# Side-chain changes at the interface of a minibinder and a nucleoside triphosphate pyrophosphatase

The target is a nucleoside triphosphate pyrophosphatase from Pseudomonadota, or possibly one domain of it. Its site combines helices, strands and loops, including the end of the chain, and faces the strands and loops of a 71-residue minibinder.

Target sequence: MAYVARVTALKLDAAVARMKRRGLAPAPVLCSDTTVALGRIILGKPGDASEARHMLQALSGKTHRVLTAVAVQAGRKRRQALSDSRVRFSTLTPSRIRAYVDTGEPLGKAGAYGVQGRAATFIERISGSYSGIMGLPVFETAALLREVGFNC

Starting binder sequence: DNSAYLATVTIDGRRRYAVVTDAGVVLVFLPNRRFLLAIAPIFEDDGRLVAYLYDSDGRRYRVVIHRDDDQ

Computed backbone of the complex, before any changes:
Amino acid sequence: MAYVARVTALKLDAAVARMKRRGLAPAPVLCSDTTVALGRIILGKPGDASEARHMLQALSGKTHRVLTAVAVQAGRKRRQALSDSRVRFSTLTPSRIRAYVDTGEPLGKAGAYGVQGRAATFIERISGSYSGIMGLPVFETAALLREVGFNC
Amino acid sequence: DNSAYLATVTIDGRRRYAVVTDAGVVLVFLPNRRFLLAIAPIFEDDGRLVAYLYDSDGRRYRVVIHRDDDQ
Repeated sequence: MAYVARVTALKLDAAVARMKRRGLAPAPVLCSDTTVALGRIILGKPGDASEARHMLQALSGKTHRVLTAVAVQAGRKRRQALSDSRVRFSTLTPSRIRAYVDTGEPLGKAGAYGVQGRAATFIERISGSYSGIMGLPVFETAALLREVGFNC
Repeated sequence: DNSAYLATVTIDGRRRYAVVTDAGVVLVFLPNRRFLLAIAPIFEDDGRLVAYLYDSDGRRYRVVIHRDDDQ
């Protein structure tokens, strides 16, 4: 939990510094970071198809957490929020896992899946924020933007 | 990282600052400290990425999303 919040803050610091170095007009900067956790194990982005299959087998038939931290800075104001969701997968056969990995959808995604795509066919239940699982929690983001002086 | 990325978009012929996810969460900054934020399908139209967003008055915005220095 603290880890994803810290990584997001570091990404925000880097983005603000880059904006200043390039001489860009001051603007709000927003960053997010998503972590998939099964119990105490953090599932990162798979480096290849074999790692993706391994991650999906581990998640099969279980409930895991998806945590997305979002941070925003506008001027001197900086705010941060955490979206904490739970996702239950149906039991996946090896052939179903291979078929899904072959689509390429798992590549570059924490936990080896994307909630908005073909993986939806094996997601039995979501508790929390759908947009948080997608990588940018809409409710929390809107709230942070209002706190730093923006209106929808 | 592929969660959310900074982008430039074109709305009403003007370039604006945006944050986008590949999954279709789109945040666009407008003048006077306003923003548009939605889950919106991102589709390809004539080789360009497009999404439609709505403000609180129901006005529709056609948002053309530019990838890193697209022309």

All structures and effects on binding are a prediction model's presumably reasonable guesses, not measurements. Each step changes binder residues in the best design so far, and changes carry forward only where stated.

## The binder's sheet and adjoining loops

The first step combines Asp1Glu, Arg33Met and Leu37Phe. Asp1 forms a salt bridge with target Lys45, Arg33 hydrogen-bonds to the backbone of target Val148, and Leu37 rests on target Val138, Thr141 and Ala142. The prediction flags a possible large loss of affinity. No reliable binding geometry emerges, so contacts cannot explain the loss.

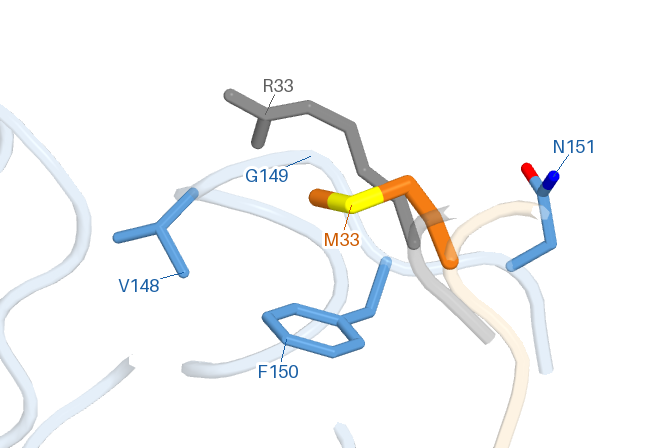
Arg33Met beside target Val148 to Asn151, with the old side chain gray, the new one orange and target residues blue. Only one of the repeated predictions is pictured each time, with dashes for its possible hydrogen bonds; the text counts only contacts that most of the models share.

Ala23Leu and Phe35Trp enlarge a loop residue facing target Gln116 and Met134 and a fourth-strand ring lying against target Ala142, Leu145 and Phe150 to Cys152. With this pair, the binder ends up binding far worse in the model. Its placement is uncertain; crowding at either position is one possible cause.

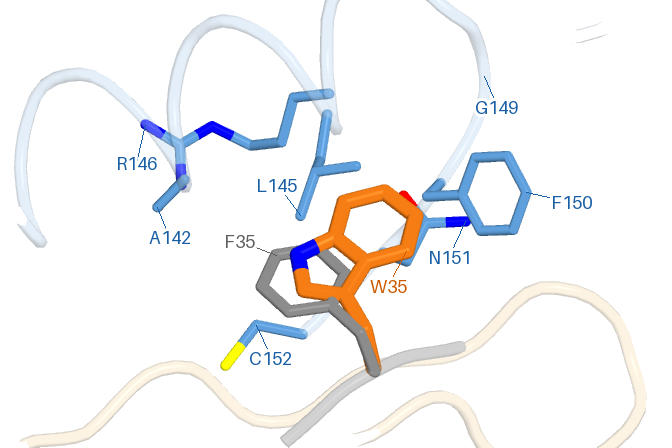
Phe35Trp overlaid on the earlier pose, with target Ala142, Leu145 and Phe150.

Val19Ile and Leu27Lys alter residues of the second and third strands that touch target Leu30 and Leu145, respectively. The computed verdict is much weaker binding. The model settles on no convincing complex, perhaps because burying lysine's charge on a nonpolar surface is costly.

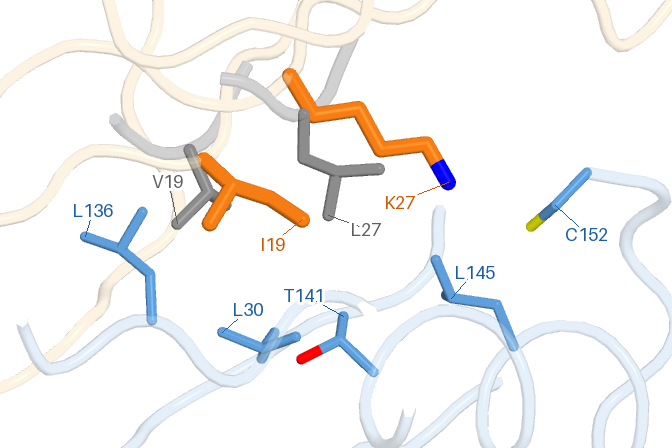
Leu27Lys and Val19Ile, with target Leu30, Leu136 and Leu145.

Leu37Asn and Ile39Arg make the fourth strand more polar, where Leu37 meets the target helix around Val138 and Ile39 covers target Ser131 and Met134. For this variant, predicted binding deteriorates. Arg39 hydrogen-bonds to target Gln116, but Asn37 only grazes Val138, and the binder shifts, separating its Ala23 and Val25 from Met134. One polar bond apparently cannot repay the lost packing.

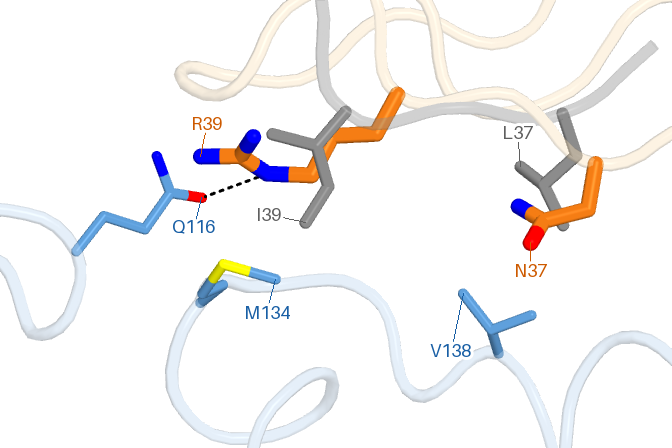
Ile39Arg and Leu37Asn near target Gln116, Met134 and Val138, with the old binder overlaid on the new pose.

Leu27Arg and Arg33His replace the leucine against target Leu145 and the arginine reaching target Val148 and Phe150. There is reason to expect that they make binding much weaker. The binder cannot be placed with confidence. Charge at position 27 is again a plausible cause, although the histidine may contribute.

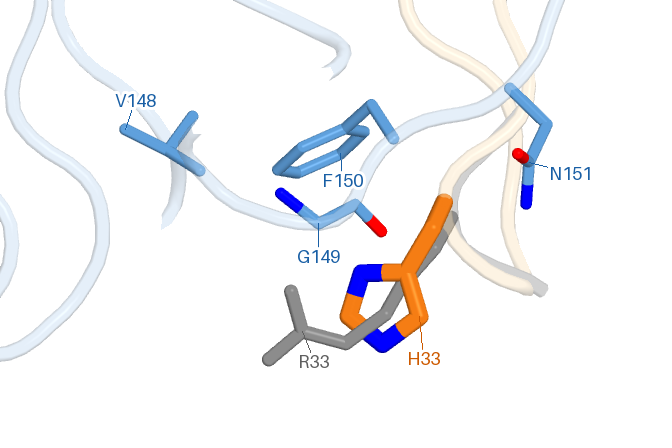
Arg33His overlaid on the earlier pose, with target Val148 to Asn151.

## The binder's amino terminus and central strands

Asn2Tyr, Leu6Trp and Phe35Val come next. Asn2 lightly touches target Gly108 and Lys109, Leu6 brushes target Arg18, and Phe35 spans the target's last helix and tail. The model signals a possible loss of affinity. Trp6 gains packing against target Pro28 to Leu30, while Val35 keeps hold of the tail but loses target Ala142 and Leu145. Valine seems too short to bridge both surfaces.

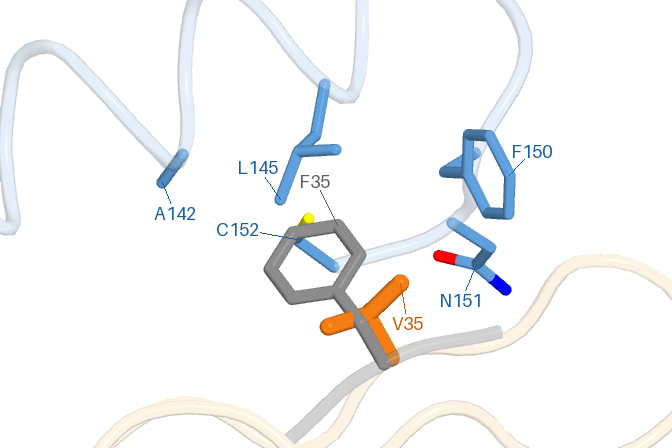
Phe35Val, with target Ala142, Leu145, Phe150 and Cys152.

Asn2Trp and Arg34Tyr put rings at two positions of marginal contact, near target Gly108 and Asn151, respectively. Here the binder ends up with far worse predicted binding. Tyr34 lies against Asn151, but Trp2 finds little to hold, and binder Val25 and Ile39 lose target Met134 and Ser131, respectively. Bulk at the edges may unsettle the central packing.

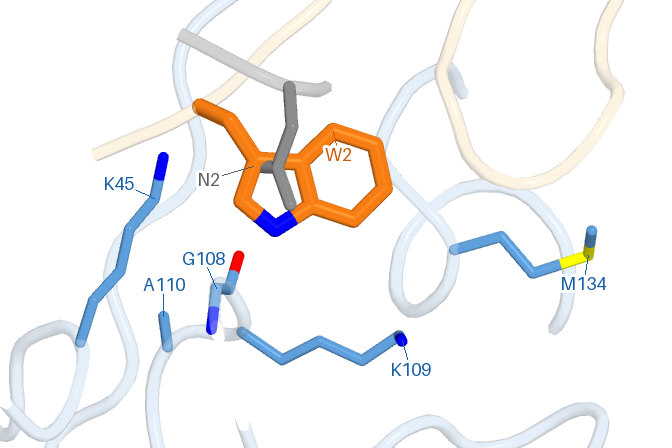
Asn2Trp, with target Lys45, Gly108, Lys109 and Met134.

Ala23Val, Leu27Arg and Phe35Gln change the alanine beside target Met134 and two residues that share target Leu145. The computed call is far worse binding. No dependable pose results, plausibly because two hydrophobic partners of Leu145 become polar at once.

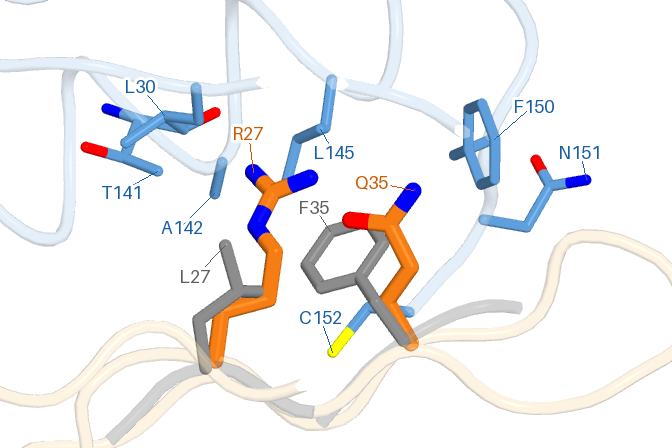
Phe35Gln and Leu27Arg overlaid on the earlier pose, with target Leu30, Leu145 and Phe150.

Ser3Asp and Leu6Asn replace a loop serine that skims target Ser32 to Thr34 and the first-strand leucine near target Arg18. For this variant, binding probably improves, according to the model. Asp3 forms salt bridges with target Lys11 and Lys45 and hydrogen-bonds to the backbone of Thr34, which likely outweighs repulsion from target Asp33. Asn6 makes little contact, though its contribution cannot be separated. Both changes carry forward into the best design so far.

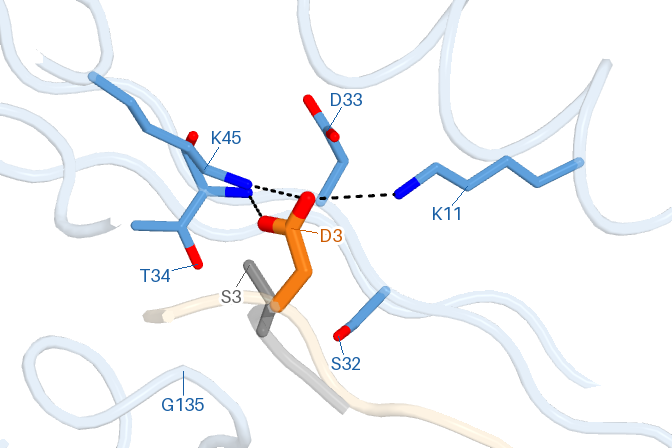
Ser3Asp, with target Lys11, Asp33, Thr34 and Lys45.

## Around the target's Met134

Ala4Gly, Ala23Val and Phe35Tyr alter an alanine whose backbone bonds to target Ser32, another against target Gln116 and Met134, and the ring over target Ala142. The prediction gives reason to expect much weaker binding. Gly4 has no stable contact, Val23 loses Gln116, Tyr35 loses Ala142, and neighbouring packing loosens. Added flexibility and a poorer steric fit could both contribute.

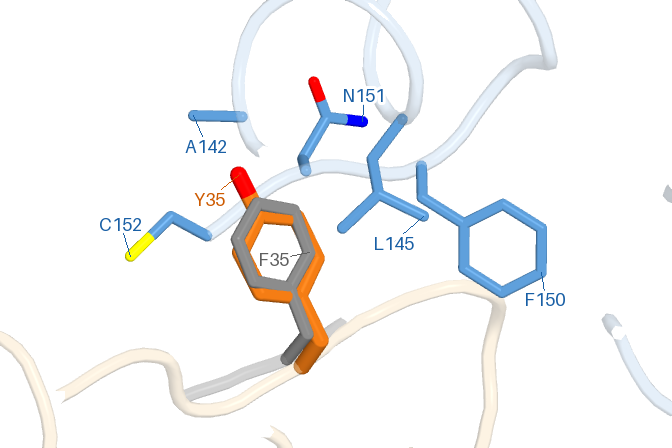
Phe35Tyr, with target Ala142, Leu145 and Phe150.

Val19Ile lengthens the side chain on target Leu30, while Val25Ala shortens a third-strand residue on target Met134 and Leu136. The prediction points to a possible drop in affinity. Ile19 retains Leu30, whereas Ala25 reaches only Leu136, suggesting that the gap beside Met134 matters.

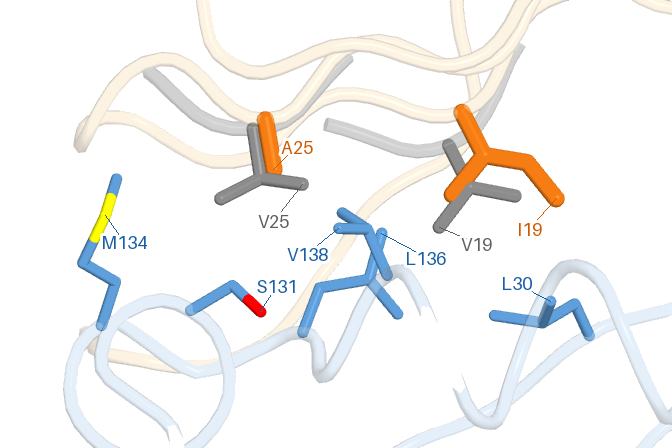
Val25Ala and Val19Ile, with target Leu30, Met134 and Leu136.

Val25Trp enlarges that same valine, and Arg34Ser trims a residue scarcely touching target Phe150 and Asn151. As for this pair, modelled binding ends up far worse. Trp25 reaches target Ser131, Leu136 and Val138 but leaves Met134, and binder Thr21 and Ala23 lose target Gly135 and Gln116, respectively. Despite new contacts elsewhere, the large ring may prop this region apart.

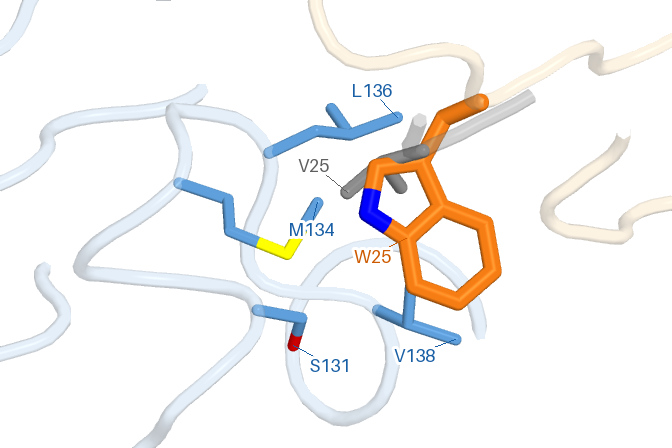
Val25Trp, with target Ser131, Met134, Leu136 and Val138.

Asp3Phe, Ala23Glu and Leu37Phe replace the aspartate between the target lysines, the alanine beside target Met134 and the leucine on the target helix. The computed verdict is a large decline in binding. Glu23 gains a salt bridge with target Lys109, but Phe3 forfeits both of aspartate's, and Phe37 loses target Thr141 and Ala142. These losses presumably dominate.

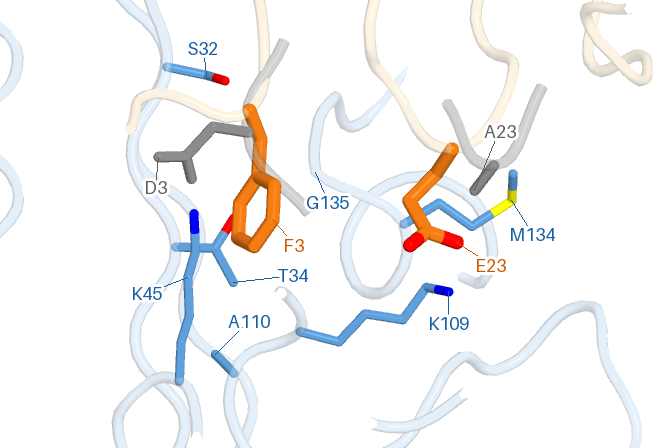
Asp3Phe and Ala23Glu, with target Thr34, Lys45, Lys109 and Met134.

## The polar rim

Asn2Lys and Arg34Glu both alter charge. Asn2 now touches target Thr34 and bonds to the backbone of target Ala110, while Arg34 only brushes the target's tail. For this variant, predicted binding persists about unchanged, and neither change is kept. Both new residues make only faint contact, so Asn2's interactions seem dispensable, unless the changes offset each other.

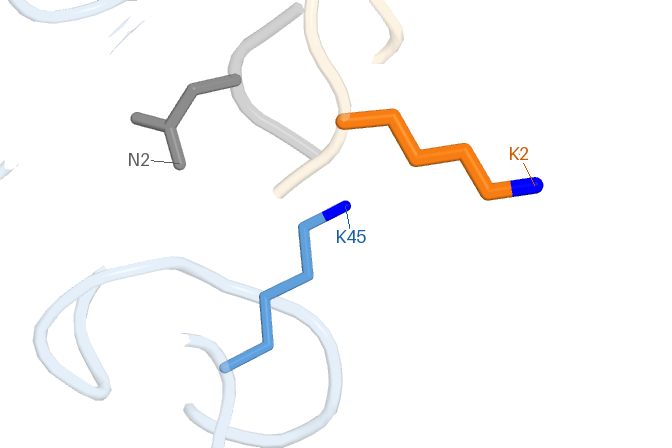
Asn2Lys near target Lys45, with the old binder overlaid on the new pose.

Thr10Glu, Tyr17Arg and Asn32Glu involve a second-strand tyrosine grazing target Pro28 to Leu30 and two residues without lasting target contact. There is reason to expect that they make binding stronger. Arg17 hydrogen-bonds to the backbone of Pro28, a role suited to its long, hydrogen-donating side chain. That bond may explain the gain, although the glutamates, which find no steady partner, could help indirectly. All three changes join the best design so far.

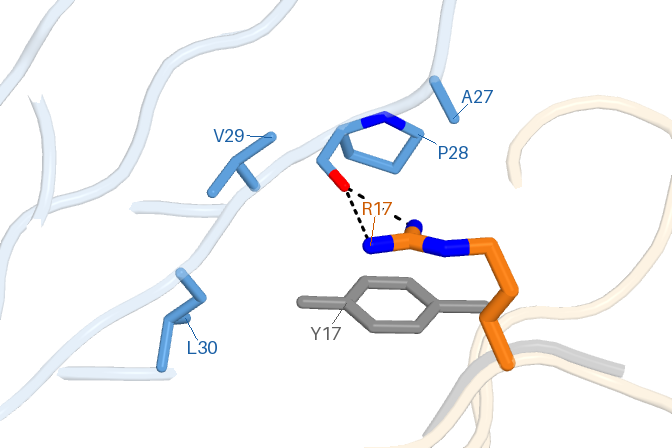
Tyr17Arg, with target Ala27 to Leu30.

Arg33Tyr and Arg34Ile replace one arginine now bonded to the backbones of target Val148 and Gly149 and another that hardly meets the target. The model flags a possible affinity loss. Tyr33 still touches target Phe150, and Ile34 settles against target Asn151. However, the Val148 and Gly149 bonds disappear, as does binder Arg17's bond to target Pro28, which probably accounts for the decline.

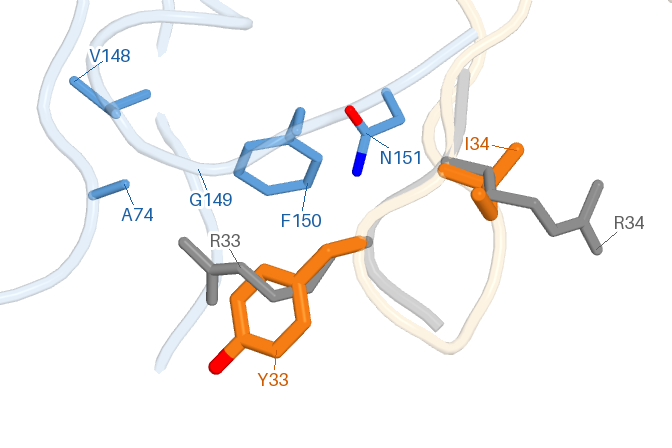
Arg33Tyr and Arg34Ile, with target Ala74 and Val148 to Asn151.

## The interface as a whole

The best design overall carries Ser3Asp, Leu6Asn, Thr10Glu, Tyr17Arg and Asn32Glu. It is predicted to bind far better than the start, with a confidently modelled interface.

Final binder sequence: DNDAYNATVEIDGRRRRAVVTDAGVVLVFLPERRFLLAIAPIFEDDGRLVAYLYDSDGRRYRVVIHRDDDQ

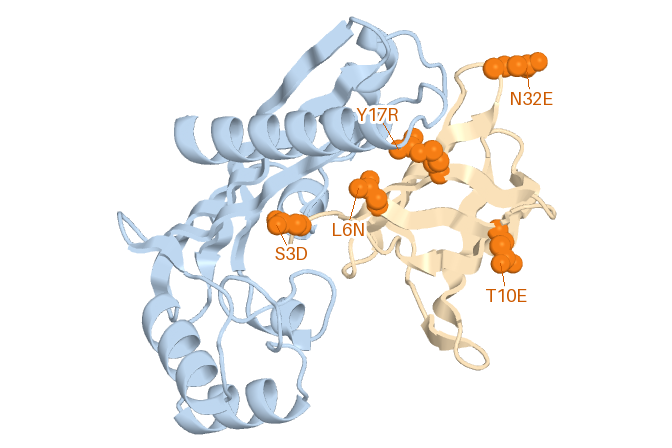
The final complex, with the target pale blue, the binder pale orange and side chains that differ from the start as orange spheres.

The predictions favor a closely fitted hydrophobic face. Binder Val19, Leu27, Phe29, Phe35 and Leu37 cover the target surface formed by Leu30, Val138, Ala142, Leu145 and Phe150, while a small Ala23 and branched Val25 and Ile39 surround target Met134. Binder residues 33 and 35 also pair backbone to backbone with target Asn151.

Around that face, the predictions favor polar side chains with specific partners: aspartate at binder position 3 near target Lys11, and arginines at 17 and 33 reaching target backbone. Binder Asp70, never varied, adds salt bridges with target Arg18 and Arg22. Because changes always come in groups, single-position lessons remain inferences, but the predictions argue against positive charge at 27, polar replacements along 35, 37 and 39, extra bulk at 23, aromatic rings at 2, and resizing 25, 35 or 37.